A minibinder against the strands of a halobacterial UPF0212 protein

A phenylalanine projecting from a strand was the landmark of this site on UPF0212 protein FQU85_11945, from Halobacteria. It sat on a surface of alanines, leucines and prolines, interspersed with acidic residues and arginines.

Target sequence: MDRRVVLEAAVPVYDVDTADEAVRIAIAKTGDSLNPDLNYVDIGPATRECPNCGEPENAAFVAADEGLVALELELTVYNVERDEHAARIARSELGRHLADVPLAVLDVADA

Starting 77-residue minibinder: DLLAAFEAIRQSGITDPEELKKRALKAYREYYREKKKRLEDDDDYEEEYRVDQEFIEIFWEMVALLDEFVREIERAQ

Predicted structure:
Amino acid sequence: MDRRVVLEAAVPVYDVDTADEAVRIAIAKTGDSLNPDLNYVDIGPATRECPNCGEPENAAFVAADEGLVALELELTVYNVERDEHAARIARSELGRHLADVPLAVLDVADA
Amino acid sequence: DLLAAFEAIRQSGITDPEELKKRALKAYREYYREKKKRLEDDDDYEEEYRVDQEFIEIFWEMVALLDEFVREIERAQ
């Protein structure tokens, strides 16, 4: 059975000045790191709501010219029997391309 | 512990938001690298995954804590 896996990543960026720039750079660098082997991974900014006010949290944390960006990654893992296997495969494949990037699985669903 | 480091930064007397963020980001990256370095030879998938889950959650906590703290500094002025 094919499984859709959604992950969250905290991606470091350098030589950025603003949160918008940091998000764009993080997406581009992540895509570059995954090409060509994992060119089918969907990459976008992660979202969470502030628990106190319900407004969106900033996905980018920028300090001077450095930053850390929360990204959402989505890919399909083919021909797996269990969600745990799909999650492990996805995280392992992404981790081989993304050094020093925390990767956590958010969801596994039928593709 | 990284959350304790964030609390020490908050209690340091620093009121410049950029300096607070620089210290928080530096602590985050240093602690993550140290944790991953200690796991390098261990081949323990479950522990590596737990560390990553932890640091993803700490990222969001860092964003929320500093945003809240900066607002407190602005109100005090």

The binder's helix 2 lay against target F61 through L68 and reached D100 through P102, while helix 3 ran from target R91 across P102 and A104 to F61. All structures and binding changes described here were computational predictions, not experimental observations. Each candidate was made from the best design so far, called the parent.

1. The run began with R29->V and K36->R in helix 2 and F59->H in helix 3. Binder R29 had paired with target E66, K36 had sat near target R91, and F59 had rested on target A59, F61, L68 and A70. The modelled interface deteriorated. V29 found no steady partner and R36 only grazed target V101. H59 hydrogen-bonded to the target A59 backbone but left F61, and a polar ring may have suited this hydrophobic patch poorly.

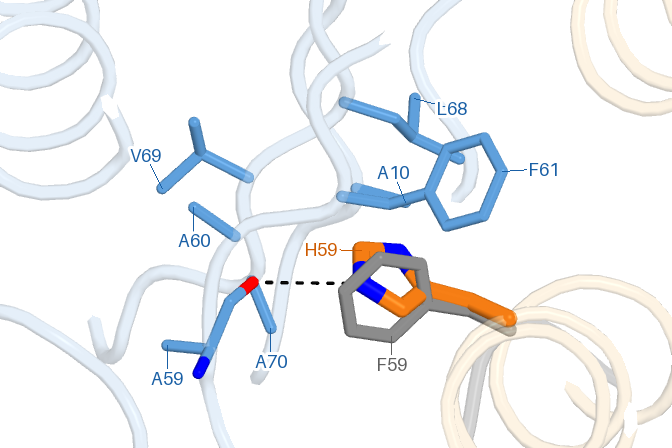
F59->H among target A59, F61, L68 and A70, with the old side chain gray, the new one orange and target residues blue. In every panel, a dashed line is a polar contact in that particular model; the description keeps to bonds found in a majority of the models.

2. Helix 3 received E48->L, D52->E and E57->T. The binder's E48 backbone and D52 carboxylate had engaged target R91, D52 had also bonded to the target L103 backbone, and binder E57 had paired with target R48. This candidate was predicted to bind worse. E52 kept its salt bridge but lost L103, while L48 and T57 made no lasting contact. Any of the missing polar links could have been responsible.

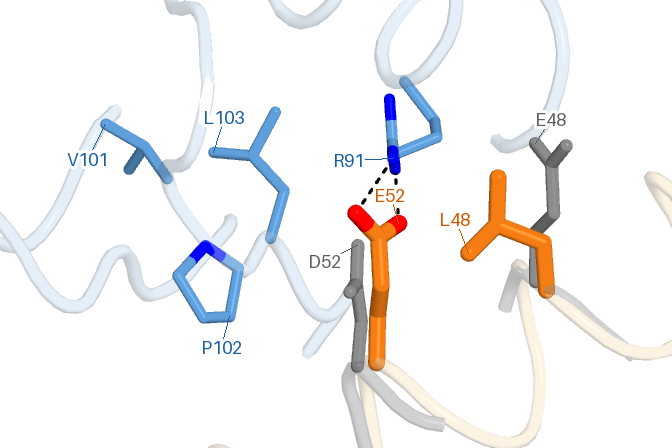
D52->E and E48->L beside target R91, P102 and L103.

3. Y28->F, F55->Y and I56->Q altered residues that had touched, respectively, target L68, P102, and a patch including E8, A10, P102 and A104. Predicted binding was worse. F28 stayed on L68, Y55 added A10, and Q56 hydrogen-bonded to E8 while leaving A9, A10 and P102. Extra polar groups over a largely nonpolar surface may have been costly, though no mutation was isolated.

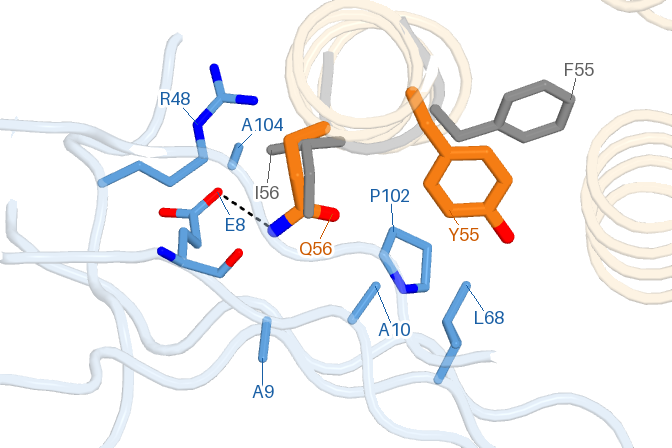
I56->Q and F55->Y over target E8, A10, P102 and A104.

4. Next came Y28->L, Y45->F and E48->D. Binder Y28 had leaned on target L68, Y45 on target R88 and R91, and the E48 backbone had bonded to R91. The interface deteriorated in the model. Although D48 gained a salt bridge to R91, F45 disengaged and L28 scarcely reached L68. The new charge pair apparently could not repay the lost packing.

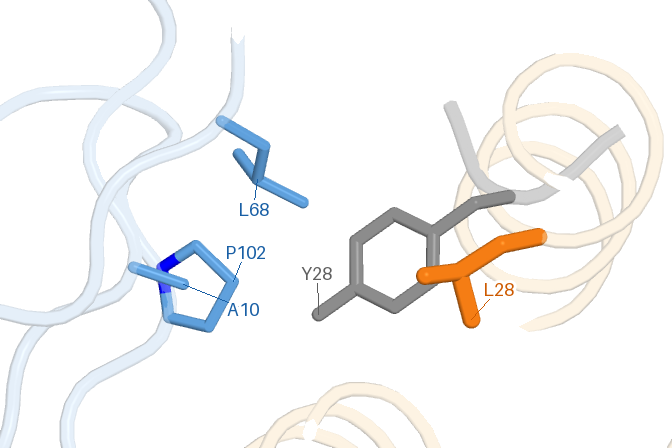
Y28->L near target A10, L68 and P102.

5. A27->L, R29->L and Y45->D were combined. Binder A27 had no steady partner, R29 had engaged target Y14, E66 and G67, and Y45 had met target R88 and R91. Predicted binding was essentially unchanged, and the starting design remained the parent. L29 only brushed target P12 and L68, and L27 and D45 held no contact. R29 and Y45 thus seemed dispensable, although a new bond from binder Y32 to the target V101 backbone may have compensated.

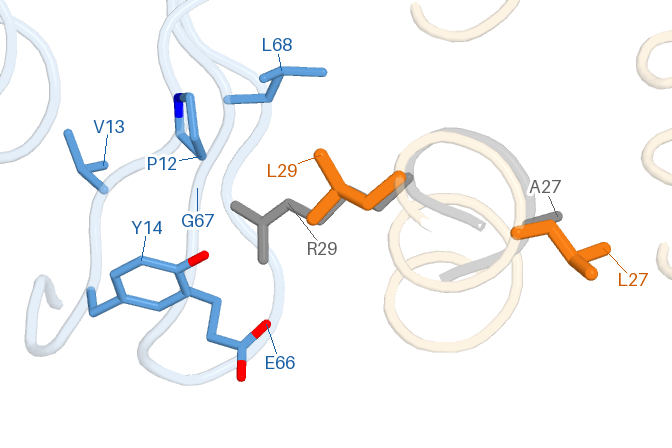
R29->L and A27->L with target P12, Y14, E66 and L68.

6. Y49->E and V63->N lay far apart on helix 3. Binder Y49 had touched target R91, A104 and V105, bonding to the V105 backbone, and V63 had touched target F61. The modelled interface improved, and this candidate became the parent. E49 kept only R91, while N63 hydrogen-bonded to the target A60 backbone and binder F59 spread onto target A60 and V69. An amide that satisfied backbone, or an acid near the target's arginines, could each have helped.

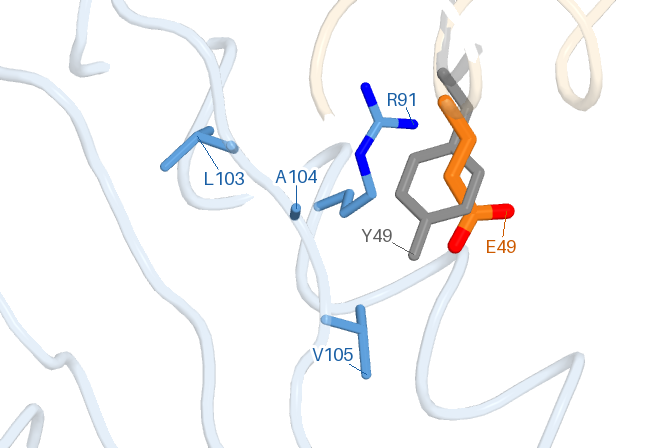
Y49->E beside target R91, A104 and V105.

7. Helix 2 took K22->L, Y28->L and R29->H. The lysine had touched target A64, the tyrosine target L68, and the arginine target V13, Y14, E66 and G67. The result was predicted to bind far worse. L22 met target A63, H29 settled on L68, and L28 hardly reached it. Binder Y32 also lost target D100 and V101. Both candidates with L28 had loosened Y32, suggesting that the ring at 28 supported its neighbour one turn along.

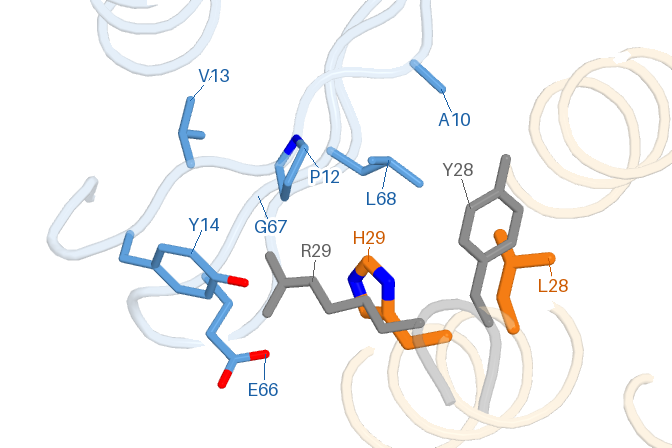
R29->H and Y28->L near target Y14, E66 and L68.

8. L25->I and F55->W changed a leucine lying against target E66 and L68 and a phenylalanine lying against target P102. In the model, the interface deteriorated. Both replacements kept those partners and I25 added target F61, while other contacts shifted in both directions. The contacts offered no clear explanation.

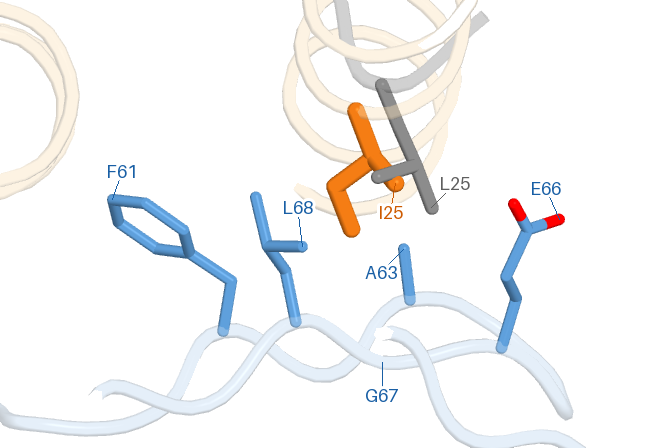
L25->I against target F61, E66 and L68.

9. This candidate carried E18->T, R29->L and E48->S. Binder E18 had touched target A63 and bonded to the A64 backbone, R29 had held its network around target E66, and E48 had grazed target R91. The modelled interface held level, so the parent stayed. T18 rested on A64, S48 hydrogen-bonded to R91, and L29 merely skimmed target L68. Once again the arginine's network appeared replaceable.

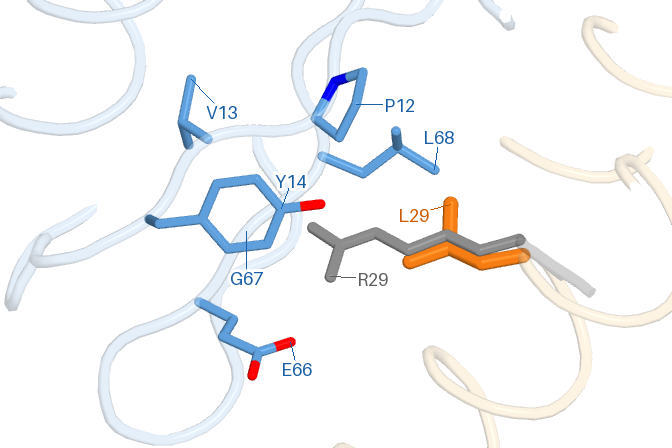
R29->L near target V13, Y14, E66 and L68.

10. Y45->H and Q53->D replaced residues that had rested on target R88 and A104, respectively. The pair was predicted to bind worse. H45 lost contact, although D53 formed a salt bridge with target R91 and binder E49 formed one with R88. Binder I56, F59 and W60 each gave up a packing partner, which may have outweighed the added charge pairs.

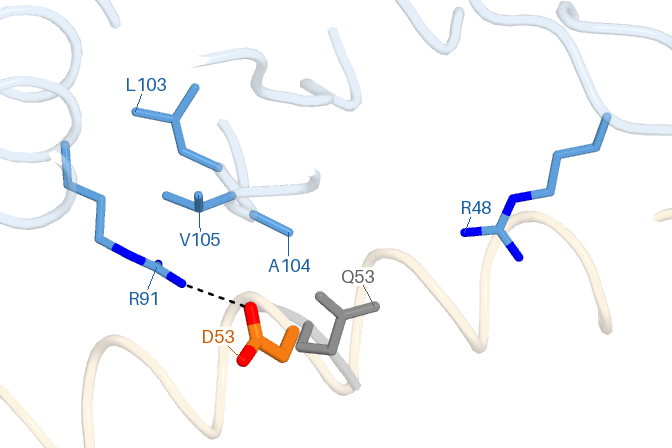
Q53->D beside target R91 and A104.

11. R29->H, K36->R and E57->T came together. Binder R29 and E57 had formed salt bridges with target E66 and R48, while K36 had no steady partner. Computed binding worsened. H29 hydrogen-bonded to E66, but T57 barely reached R48, R36 brought positive charge near target R91, and binder N63 lost its backbone bond. Less favorable electrostatics were a plausible cause.

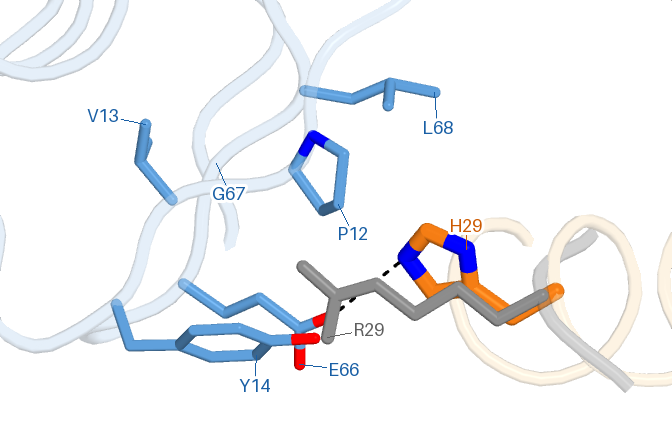
R29->H with target Y14, E66 and G67.

12. Q53->E was paired with the reversion N63->V. Binder Q53 had touched target A104, and N63 had bonded to the target A60 backbone. The modelled interface deteriorated. E53 stayed on A104 and V63 returned to target F61, but the backbone bond disappeared, as did binder F59's contacts with target A60 and V69. This mirrored candidate 6 and pointed toward N63 as useful, although E53 could have contributed.

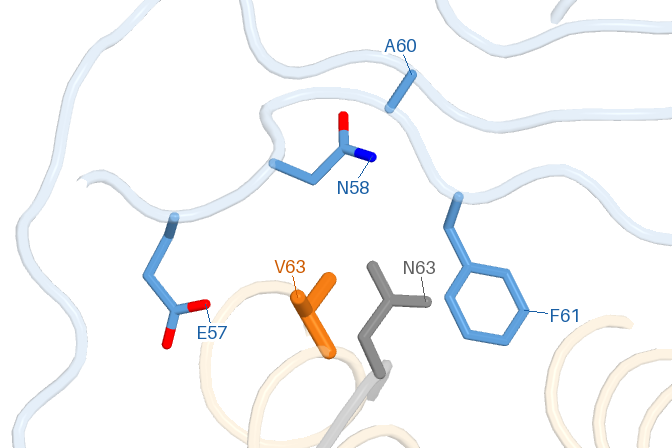
N63->V beside target N58, A60 and F61.

13. With L25->A, R29->W and Q53->I, the residues replaced had touched target E66 and L68, the target region around Y14 and E66, and target A104. The prediction was for worse binding. A25 touched only target F61, W29 lay across target P12, L68 and P102, and I53 kept A104. The tryptophan's new packing perhaps failed to make up for truncating the leucine.

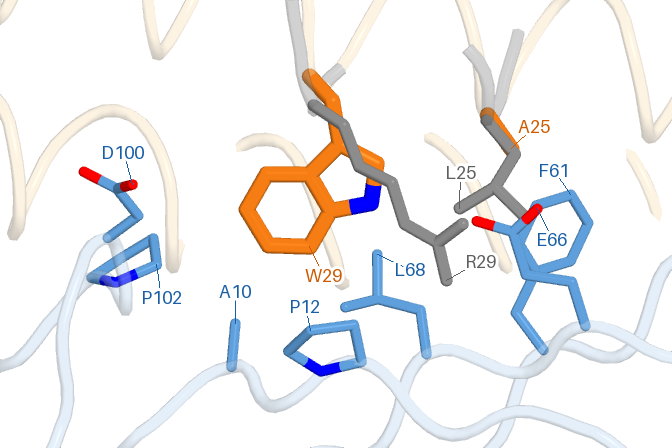
R29->W and L25->A among target P12, F61, L68 and P102.

14. Two tyrosines were exchanged in Y32->V and Y45->E. Binder Y32 had covered target D100, V101 and P102 and bonded to the V101 backbone, while Y45 had touched target R88. The modelled interface deteriorated sharply. V32 held no contact, and E45 only grazed target R91. Since an acid at 45 had been tolerated in candidate 5, the likelier cause was that valine lacked the reach of Y32.

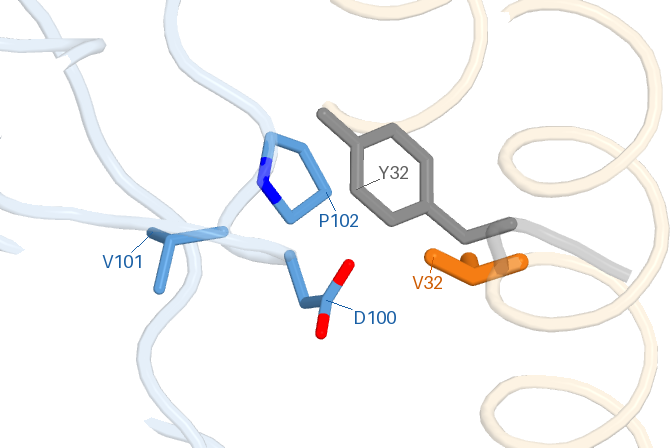
Y32->V opposite target D100, V101 and P102.

15. R29->Y, Y32->W and D52->E followed. The old residues had engaged, in turn, the target region around E66, target D100 through P102, and target R91, P102 and L103. Binding was predicted to be far worse. Y29 met target P12 and G67, W32 bonded to the D100 backbone but lost V101, and E52 kept its polar links without packing against L103. The modest contact changes explained this only partly, but larger side chains may have fitted poorly at 32 and 52.

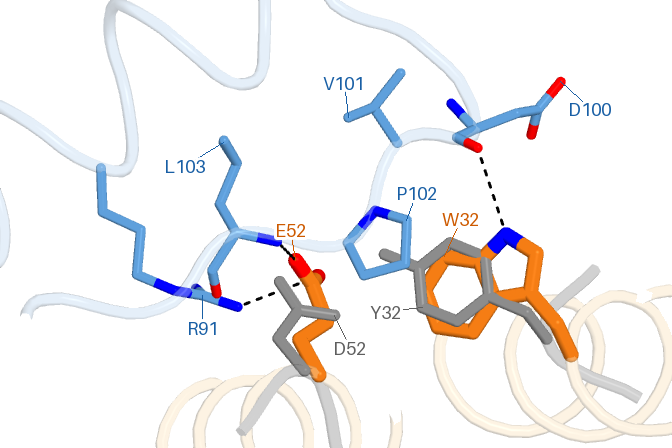
D52->E and Y32->W around target R91, D100, P102 and L103.

16. I56->Q and N63->H changed an isoleucine seated on target E8, P102, L103 and A104 and an asparagine bonded to target A60. Predicted binding stayed about the same, and the parent was kept. Q56 hydrogen-bonded to E8 and, unlike in candidate 3, retained P102. H63 bonded to the backbone of target N58 and A60, so histidine seemed able to take over the asparagine's role.

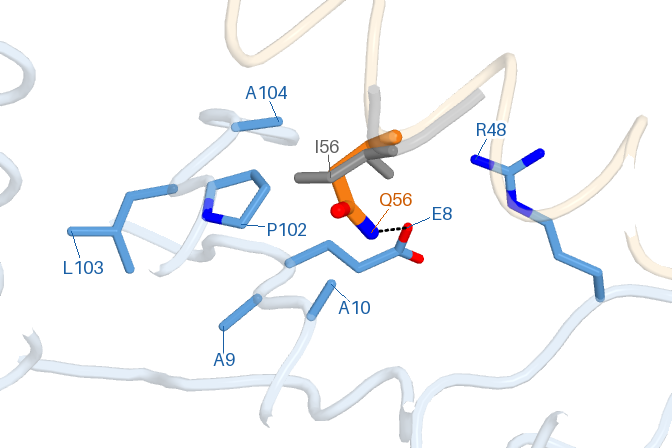
I56->Q above target E8, P102 and A104.

17. L25->M and L66->K replaced two leucines, the first against target E66 and L68 and the second against target F61. This candidate was predicted to bind worse. M25 added target F61 and G67, and K66 still touched F61, but binder F59 lost target A60 and V69. A charge beside the phenyl ring, or methionine's flexibility, may have offset the wider contact.

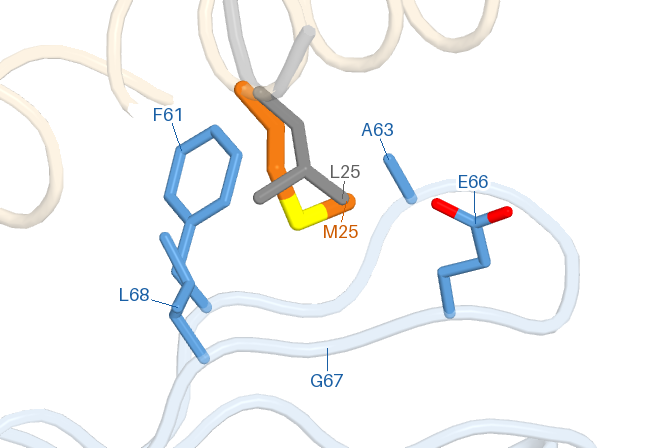
L25->M among target F61, E66, G67 and L68.

18. E18->T, R29->H and I56->V spanned both helices. Binder E18 had engaged target A63 and A64, R29 the target region around E66, and I56 target E8 and P102 through A104. The modelled interface improved, making this the new parent. T18 touched A64, H29 hydrogen-bonded to E66, and V56 kept all but L103. Binder L25 and F59 gained target F61, and N63 gained the target N58 backbone. The smaller valine may have let helix 3 settle, but its share could not be separated from the others'.

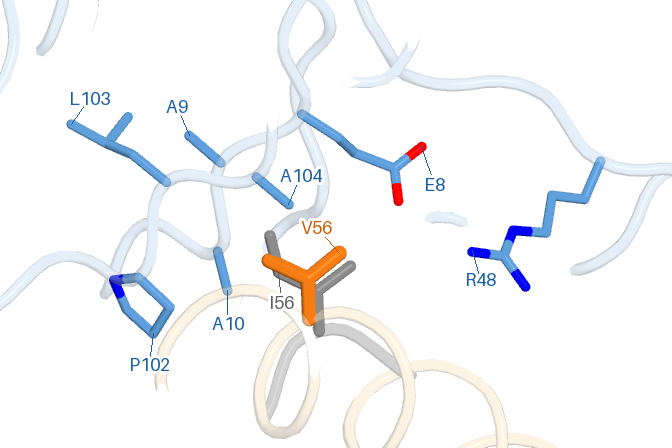
I56->V over target E8, P102, L103 and A104.

19. A24->G, D52->L and F55->A were made in that parent. Binder A24 had brushed target F61, D52 had linked target R91 with the L103 backbone, and F55 had rested on target P102. Predicted binding became far worse. G24 lost contact, A55 still touched P102, and L52 lay against R91 and P102 with neither polar link. Losing the carboxylate probably mattered, though the missing ring and a helix-weakening glycine could also have contributed.

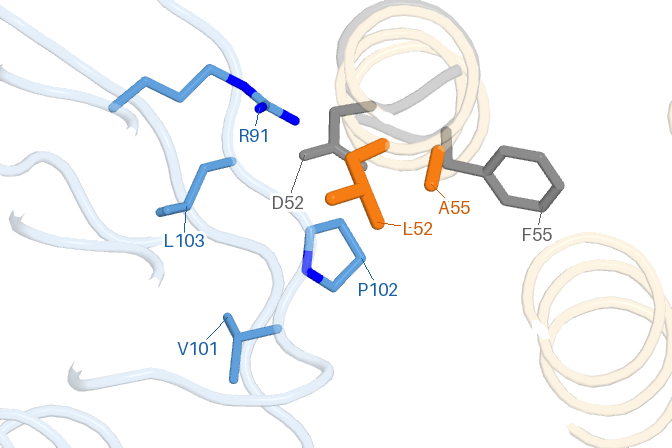
D52->L and F55->A beside target R91, P102 and L103.

The best design was candidate 18, which carried Y49->E and V63->N from candidate 6 together with E18->T, R29->H and I56->V. It was predicted to bind far better than the starting design, and its interface was modelled with confidence.

Final sequence: DLLAAFEAIRQSGITDPTELKKRALKAYHEYYREKKKRLEDDDDYEEEERVDQEFVEIFWEMNALLDEFVREIERAQ

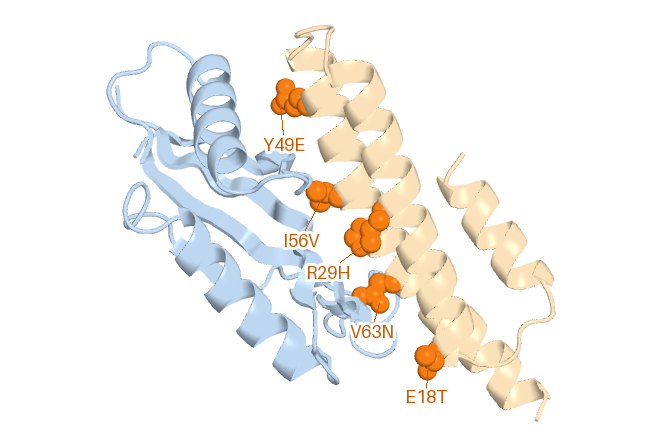
The final complex, with the target pale blue, the binder pale orange and side chains that differ from the start as orange spheres.

The predictions favored a hydrophobic helical face on the target's strands, held by polar groups that reached its backbone. On helix 3, F59 covered the patch around target F61 and L68, M62 and L66 flanked F61, and F55 and a compact V56 met target P102. Binder W60 spanned target E8, R48 and A70 but was never varied. The preferred polar residues were a short acid at 52 for target R91 and the L103 backbone, glutamate at 57 for target R48, and a hydrogen-bonding side chain at 63 for the target A60 backbone. On helix 2, the model favored leucine at 25 and tyrosine at 28 against target L68, and tyrosine at 32 over target D100 through P102. Binder positions 18, 29 and 49 appeared more permissive.

Because mutations always came in groups, these assignments remained inferences. With that caution, the predictions argued against shrinking the binder's rings at 28 and 32, lengthening or removing the acid at 52, and putting polar or charged side chains at 59 and 66. They also gave little reason to add salt bridges to target R91 at the expense of packing.